Student: What is the target, and where is its site?

Tutor: It is an XRE family transcriptional regulator from Bacillota, possibly just one domain of it. The modelled site spans helices and adjoining loops. Every structure and binding outcome here is computed, and none is measured.

Student: The target's sequence is: MKAEYKNLYEKFGLNVVYYRKRKKLTQLQLAELADIDRSHISAIELGNVGVSFDVIFKLCEVLDIKPKDLFDFRD

The starting binder, a nanobody, is: EVQLLESGGGEVQPGGSLRLSCAASGFTFSRYGMSWYRQAPGKQREWVSTIITSRYIKYAESVKGRFTISRDNAKNTLYLQMSSLRAEDTAVYYCAKAIAYYSLEYRDPSAMDYWGQGTLVTVKP

Co-folded model of the target and the binder:
Amino acid sequence: MKAEYKNLYEKFGLNVVYYRKRKKLTQLQLAELADIDRSHISAIELGNVGVSFDVIFKLCEVLDIKPKDLFDFRD
Amino acid sequence: EVQLLESGGGEVQPGGSLRLSCAASGFTFSRYGMSWYRQAPGKQREWVSTIITSRYIKYAESVKGRFTISRDNAKNTLYLQMSSLRAEDTAVYYCAKAIAYYSLEYRDPSAMDYWGQGTLVTVKP
């Protein structure tokens, strides 16, 4: 992950937080449903790690959203 | 059309083991939580176990440590390995499919939209 893109990763992570909370899921529950580590979910939500397409698509399935929703940055 | 076909039931001595299978078809198996329920004669259907992913597996307190749920998404098959069987485990066992993708309402039978015909497990006295 390049430091120049940090703000974009943070905006993506905020969208993950938004849709997770909309489904009333904890980070642990989301991690278990997406079959990844809770620490990985935490890092994604903070914008501290890049995210593979496989993980993006799995998150979208679990959260019942489209990939475009995770890239719909607010303001 | 969604179909769920259980097999593997039978008679067993106390302390014995059985492995139940549920062959699923007609839906994208990997996207749905799958559950086992059981119903003893004259009793209400009760939840036994649920698997959504390899990291999300839950058991009724009465079967923890004795039963193991698993799934093989490549074969569209749900399993229940039962061990240390007791007389109170005698029941018809049902495979059930959750209505919603990744639902956490697995203890509620109204959250299931398709059920198998059931397979009888009898633990001899």

Can I order I52W with Y102V without worrying about losing binding?

Tutor: No, predicted binding drops. The binder gains bulk at 52 in its CDR2 loop and loses an aromatic ring at 102 in CDR3. Neither design docks reliably, so contacts cannot explain this. The start remains our template, the best design so far.

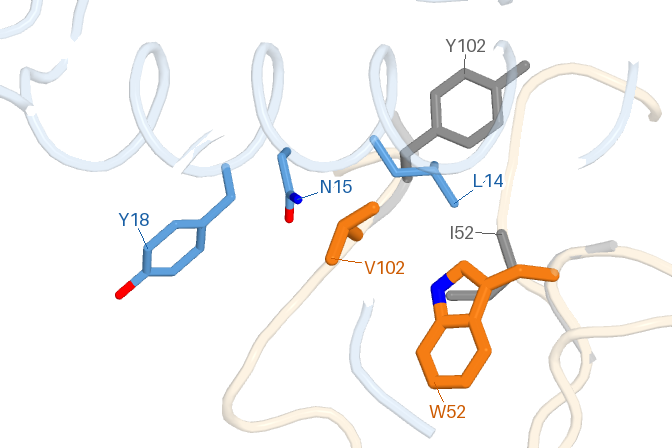
Y102V and I52W near target Leu14, Asn15 and Tyr18, with the old binder laid onto the new pose, old side chains gray, new ones orange and target residues blue. These views use one predicted model apiece and draw its polar contacts as dashes; the description keeps to bonds found in a majority of the models.

Student: What is your best estimate for T53I with R55N: stronger, weaker or preserved binding?

Tutor: Weaker, by this estimate. CDR2 gives up a hydroxyl and a positive charge, but with no trustworthy pose for either design, the cause is unclear.

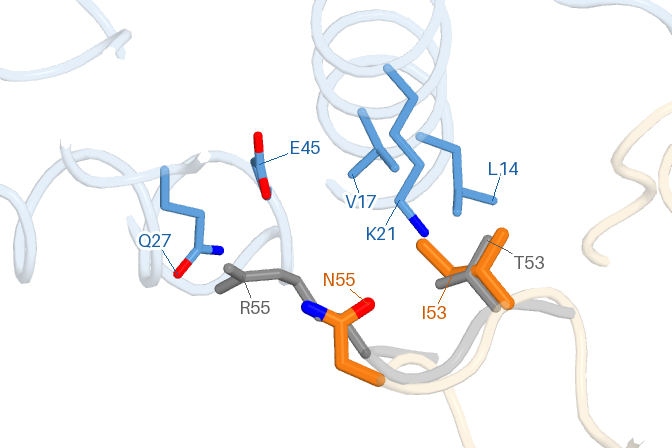
R55N and T53I near target Val17, Lys21, Gln27 and Glu45, with the old binder laid onto the new pose.

Student: Following S54K and L104M, how does the binder compare with the template?

Tutor: It is predicted to bind better, and a credible pose emerges. Met104 in CDR3 rests against target Gln29 and Leu33, while Lys54 in CDR2 grazes target Asp35. Flexible methionine may suit the leucine, and lysine the nearby acid, but neither replacement can take sole credit. Both enter the template.

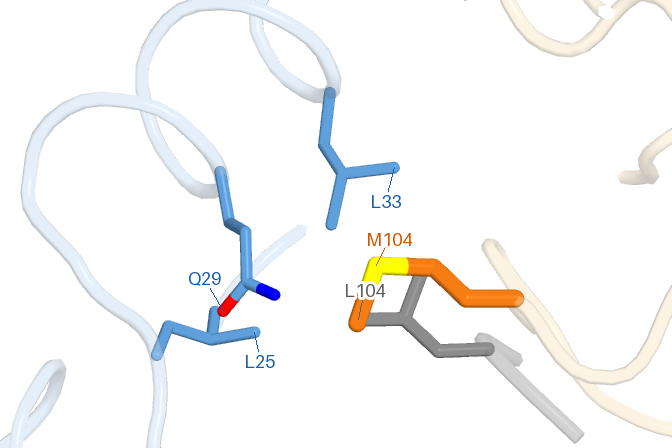
L104M beside target Leu25, Gln29 and Leu33.

Student: Can I safely order Y56M with M104L?

Tutor: No, modelled binding falls sharply, and the pose becomes uncertain. The binder's Tyr56 in CDR2 lies against target Glu32 and Leu33, and its Met104 meets the same leucine. Changing both may disturb the fit around that hydrophobic side chain.

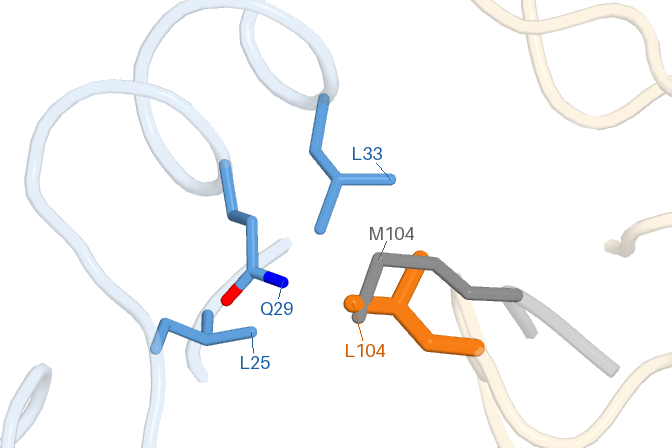
M104L beside target Leu25, Gln29 and Leu33.

Student: Would you estimate that R31M strengthens, weakens or preserves binding?

Tutor: Weakens it, by this estimate. Arg31 in CDR1 forms a salt bridge with target Glu61. Methionine is long but uncharged, and the variant has no dependable placement, which suggests the charge matters.

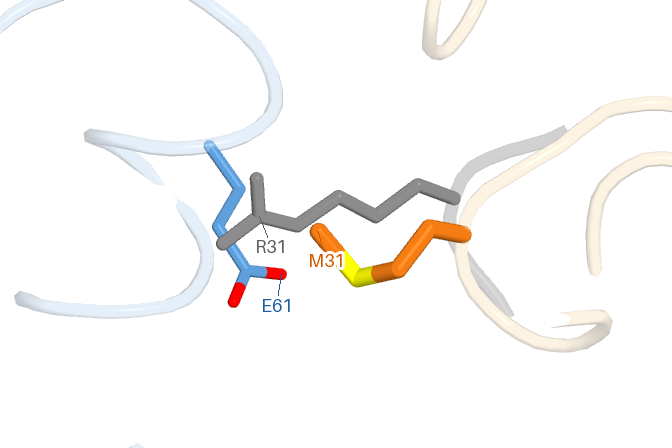
R31M beside target Glu61.

Student: After R31N and Y56V, how does binding compare?

Tutor: It is predicted to be worse than the template's, with no settled pose. Asparagine cannot form the salt bridge to target Glu61, and valine probably covers target Glu32 and Leu33 less well than tyrosine. Either loss could contribute.

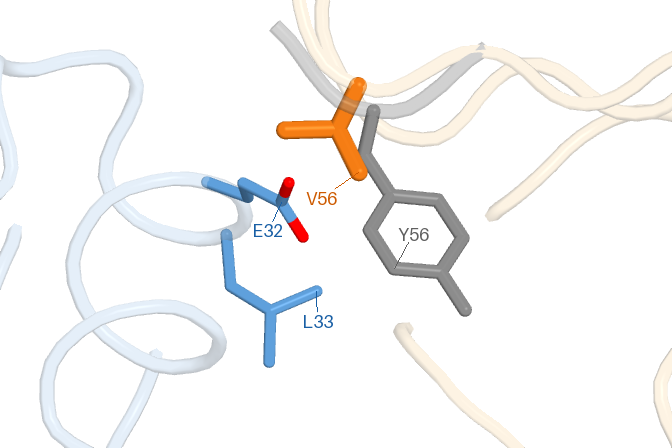
Y56V near target Glu32 and Leu33, with the variant laid onto the earlier pose.

Student: Can I order Y102L and expect to keep binding?

Tutor: No, binding is expected to drop. The binder's Tyr102 hydrogen-bonds to target Lys58 and Glu61, and sits against both and Val62. Leucine keeps the hydrophobic character, yet the docking turns unreliable, so the ring, its hydroxyl or both seem useful.

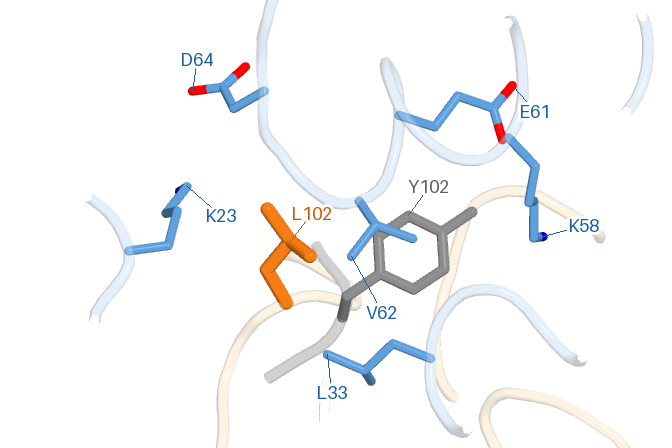
Y102L among target Leu33, Lys58, Glu61 and Val62.

Student: What is your estimate for M104S?

Tutor: It preserves binding, by this estimate. Serine gives up methionine's contacts with target Gln29 and Leu33, but other binder residues adjust. Tyr101 gains a hydrogen bond to the target's Leu33 backbone and contact with its Val62, and Tyr102 reaches target Leu25. Meanwhile Tyr102 loses its packing against target Lys58 and its hydrogen bond to Glu61, and binder Arg55 stops packing against target Asp37. The gains may offset the losses. The template keeps Met104.

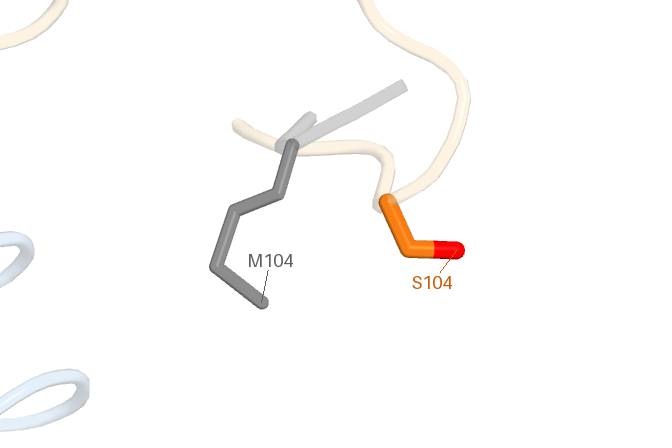
M104S, with no target residue close enough to be drawn.

Student: Following Y56K and Y102S, how does the binder fare?

Tutor: It is predicted to bind far worse than the template and cannot be placed reliably. This round removes one ring from target Glu32 and Leu33, and another from target Lys58, Glu61 and Val62. Lysine and serine probably cannot replace those broad surfaces.

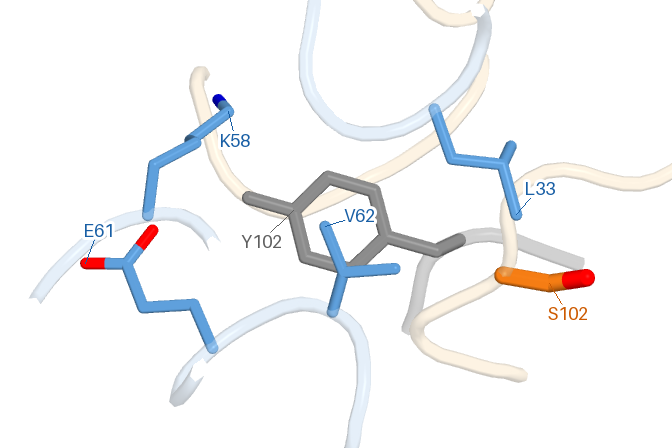
Y102S near target Leu33, Lys58, Glu61 and Val62, with the variant laid onto the earlier pose.

Student: Could I order T53Y with K54N without risking binding?

Tutor: No, a large drop is predicted, with no clear pose. The binder's Thr53 hydrogen-bonds to the target's Glu32 backbone and nestles against its Leu33 and Asp35. Tyrosine may be too bulky there, while asparagine at 54 removes a positive charge near Asp35. This round cannot separate the two.

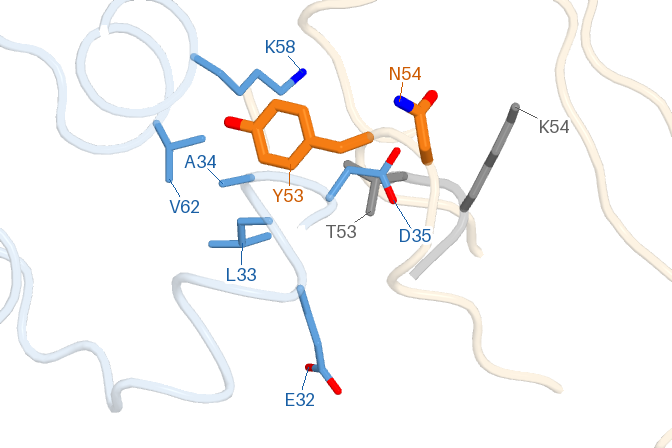
T53Y and K54N near target Glu32, Leu33 and Asp35, with the variant laid onto the earlier pose.

Student: Does K54S with Y56M strengthen, weaken or preserve binding?

Tutor: Weakens it greatly, by this estimate, leaving the pose in doubt. The binder loses the lysine brushing target Asp35 and the ring against target Glu32 and Leu33. Both rounds containing Y56M fare badly, though neither tests it alone.

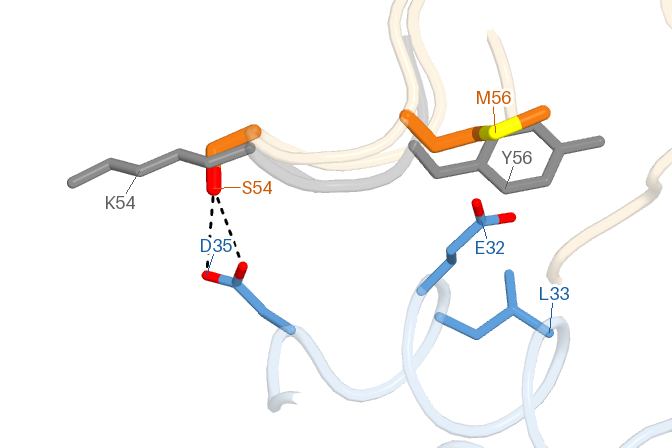
Y56M and K54S beside target Glu32, Leu33 and Asp35.

Student: How does R31K compare with the template?

Tutor: It binds comparably in the prediction. The salt bridge to target Glu61 fades to a light touch, and binder Met104 picks up target Leu25. Since methionine at 31 does worse, a positive charge near Glu61 may be enough. Arg31 stays.

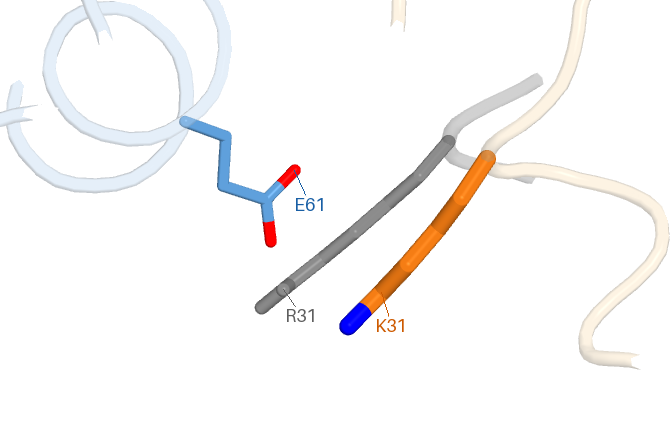
R31K beside target Glu61.

Student: Can I order Y56D without worry?

Tutor: No, computed binding drops steeply, and no convincing pose remains. Aspartate removes the ring lying against target Glu32 and Leu33 and brings a negative charge toward that glutamate. Lost packing and repulsion are both plausible causes.

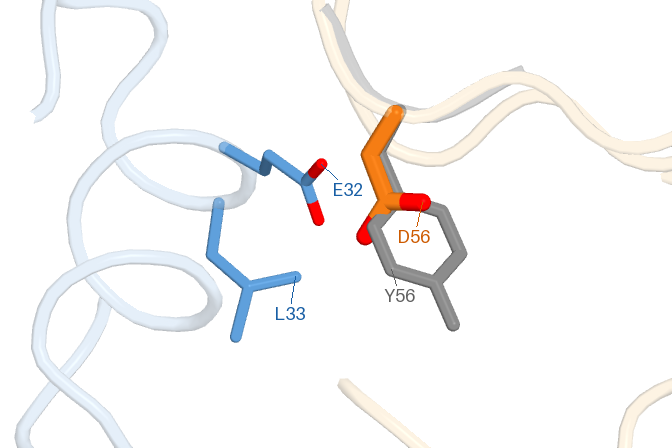
Y56D near target Glu32 and Leu33, with the variant laid onto the earlier pose.

Student: What is your best estimate for K54R?

Tutor: Predicted binding is preserved. Where lysine only skims target Asp35, arginine presses against it and forms a salt bridge. Binder Met104 also gains target Leu25, but binder Arg55 loses packing against target Asp37. An extra salt bridge need not be a net gain, and the template keeps Lys54.

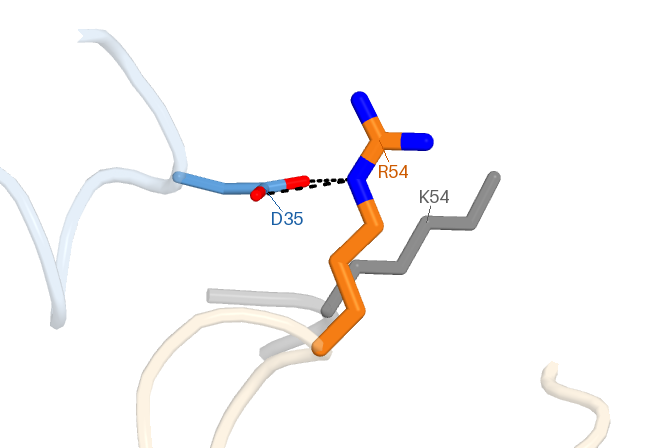
K54R beside target Asp35.

Student: Following R55H, how does the binder compare?

Tutor: It is predicted to bind far worse. The binder's Arg55 stretches along target Glu32, Asp35, Ile36 and Asp37, forming salt bridges with both aspartates and a hydrogen bond to the Asp35 backbone. Histidine, shorter and mostly neutral, probably cannot serve this acidic loop, and the variant docks uncertainly.

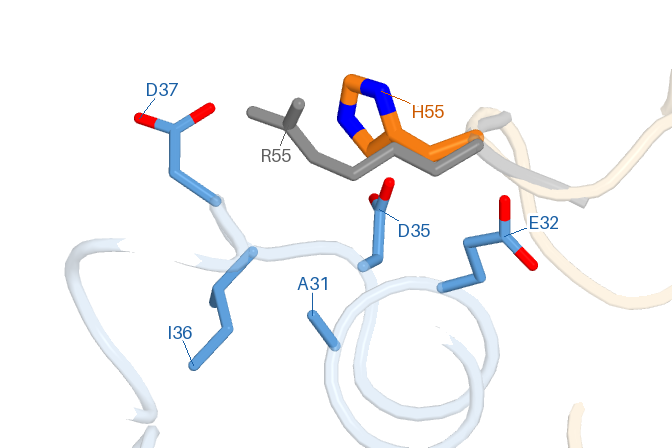
R55H near target Glu32, Asp35, Ile36 and Asp37, with the variant laid onto the earlier pose.

Student: Can I order I99A with R107G without losing binding?

Tutor: Yes, predicted binding improves greatly, and both join the template. Neither CDR3 position holds a lasting target contact, before or after. Instead, binder Tyr101 now meets target Glu61 and Asp64 and hydrogen-bonds to the Glu61 backbone, while binder Arg55 and Tyr102 lose packing against target Glu32 and Lys58, respectively. Smaller side chains may let CDR3 settle differently, but which replacement matters is unknown.

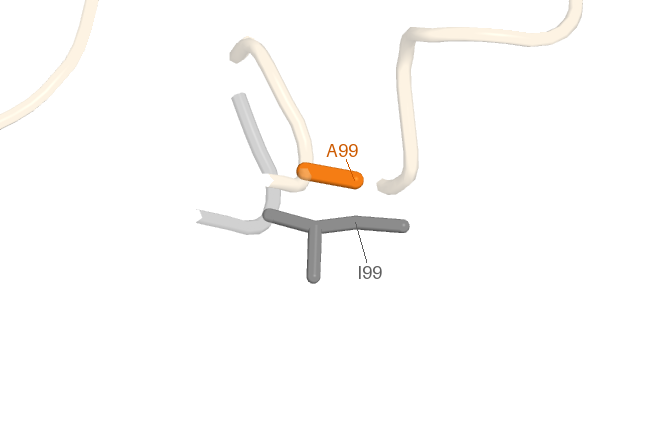
I99A, with no target residue close enough to be drawn.

Student: Would T53V strengthen, weaken or preserve binding?

Tutor: Weaken it greatly, by this estimate. Valine is about threonine's size but has no hydroxyl. It keeps contact with target Leu33, yet loses Asp35 and the hydrogen bond to the Glu32 backbone. Binder Ile52, Arg55 and Tyr101 also lose some packing, though Lys54 gains a salt bridge to target Asp35. The hydroxyl appears to help seat CDR2.

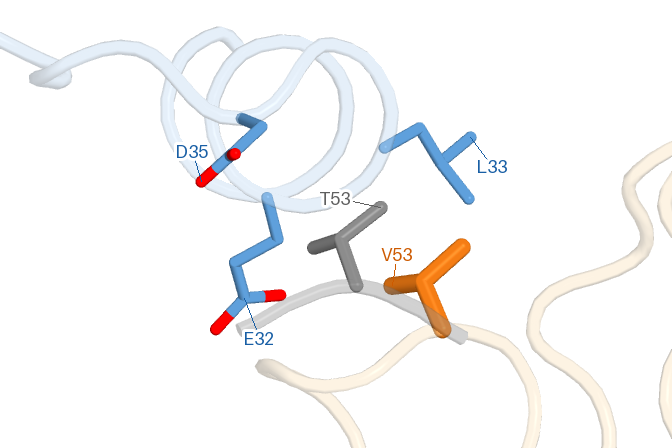
T53V beside target Glu32, Leu33 and Asp35.

Student: Following Y101K, how does the binder compare with the template?

Tutor: It is predicted to bind better, so this CDR3 replacement is kept. Tyrosine's contacts with target Glu61 and Asp64 disappear, lysine makes no persistent ones, and binder Met104 loses contact with target Glu32. The contacts do not explain the gain, though longer-range attraction to those acids is possible.

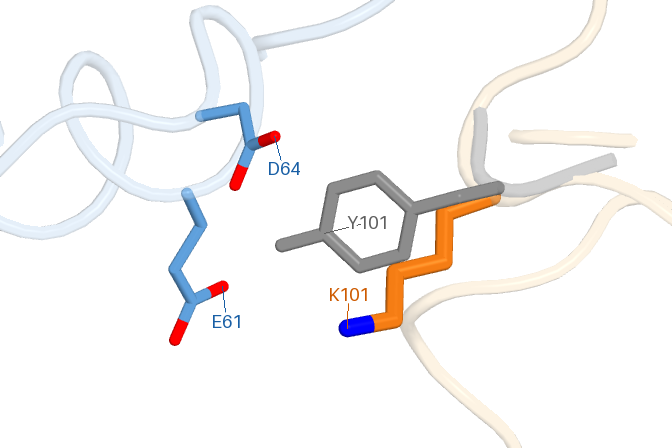
Y101K near target Glu61 and Asp64.

Student: Is R55N safe to order?

Tutor: No, expect a large loss of binding, with no reliable pose. The template's Arg55 lies along target Glu32, Asp35, Ile36 and Asp37 and pairs with both aspartates. Asparagine, like histidine, presumably lacks the reach and charge for that.

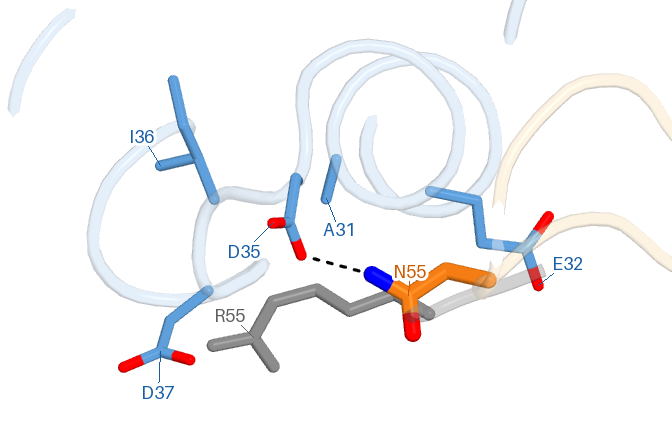
R55N beside target Glu32, Asp35, Ile36 and Asp37.

Student: Which design is best overall?

Tutor: The one carrying S54K, I99A, Y101K, L104M and R107G. It is predicted to bind far better than the start, with moderate confidence in its interface. Its sequence is: EVQLLESGGGEVQPGGSLRLSCAASGFTFSRYGMSWYRQAPGKQREWVSTIITKRYIKYAESVKGRFTISRDNAKNTLYLQMSSLRAEDTAVYYCAKAAAKYSMEYGDPSAMDYWGQGTLVTVKP

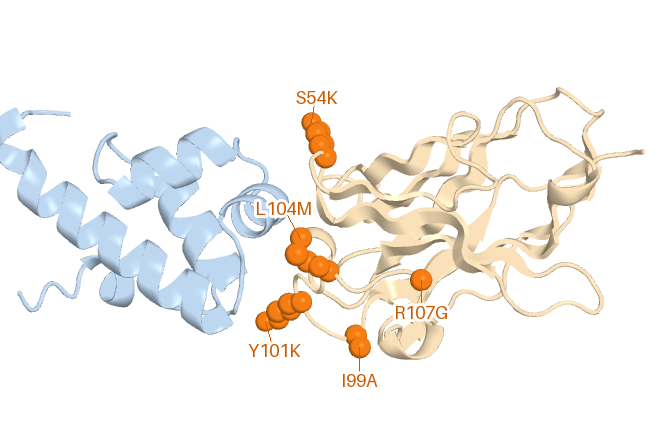
The whole final complex, with the target pale blue, the binder pale orange and side chains that differ from the start as orange spheres.

Student: So what does this target want from a binder?

Tutor: In CDR2, the predictions favor a long, positive Arg55 for target Asp35 and Asp37, and a small, hydroxyl-bearing Thr53 for the target's Glu32 backbone. Beside them, hydrophobic Ile52 covers target Leu33 and aromatic Tyr56 covers target Glu32. They also favor a positive residue at binder position 31 near target Glu61, and Tyr102 to hydrogen-bond with target Lys58 and Glu61 while covering Leu33 and Val62.

The binder's Met104 meets target Gln29 and Leu33, although serine is tolerated, and lysine and arginine serve about equally at 54. Away from direct contact, the predictions favor Lys101 and the pair Ala99 and Gly107 in CDR3. They argue against removing the charge at 31 or 55, losing the hydroxyl at 53, or giving up the tyrosines at 56 and 102, especially for an acid at 56.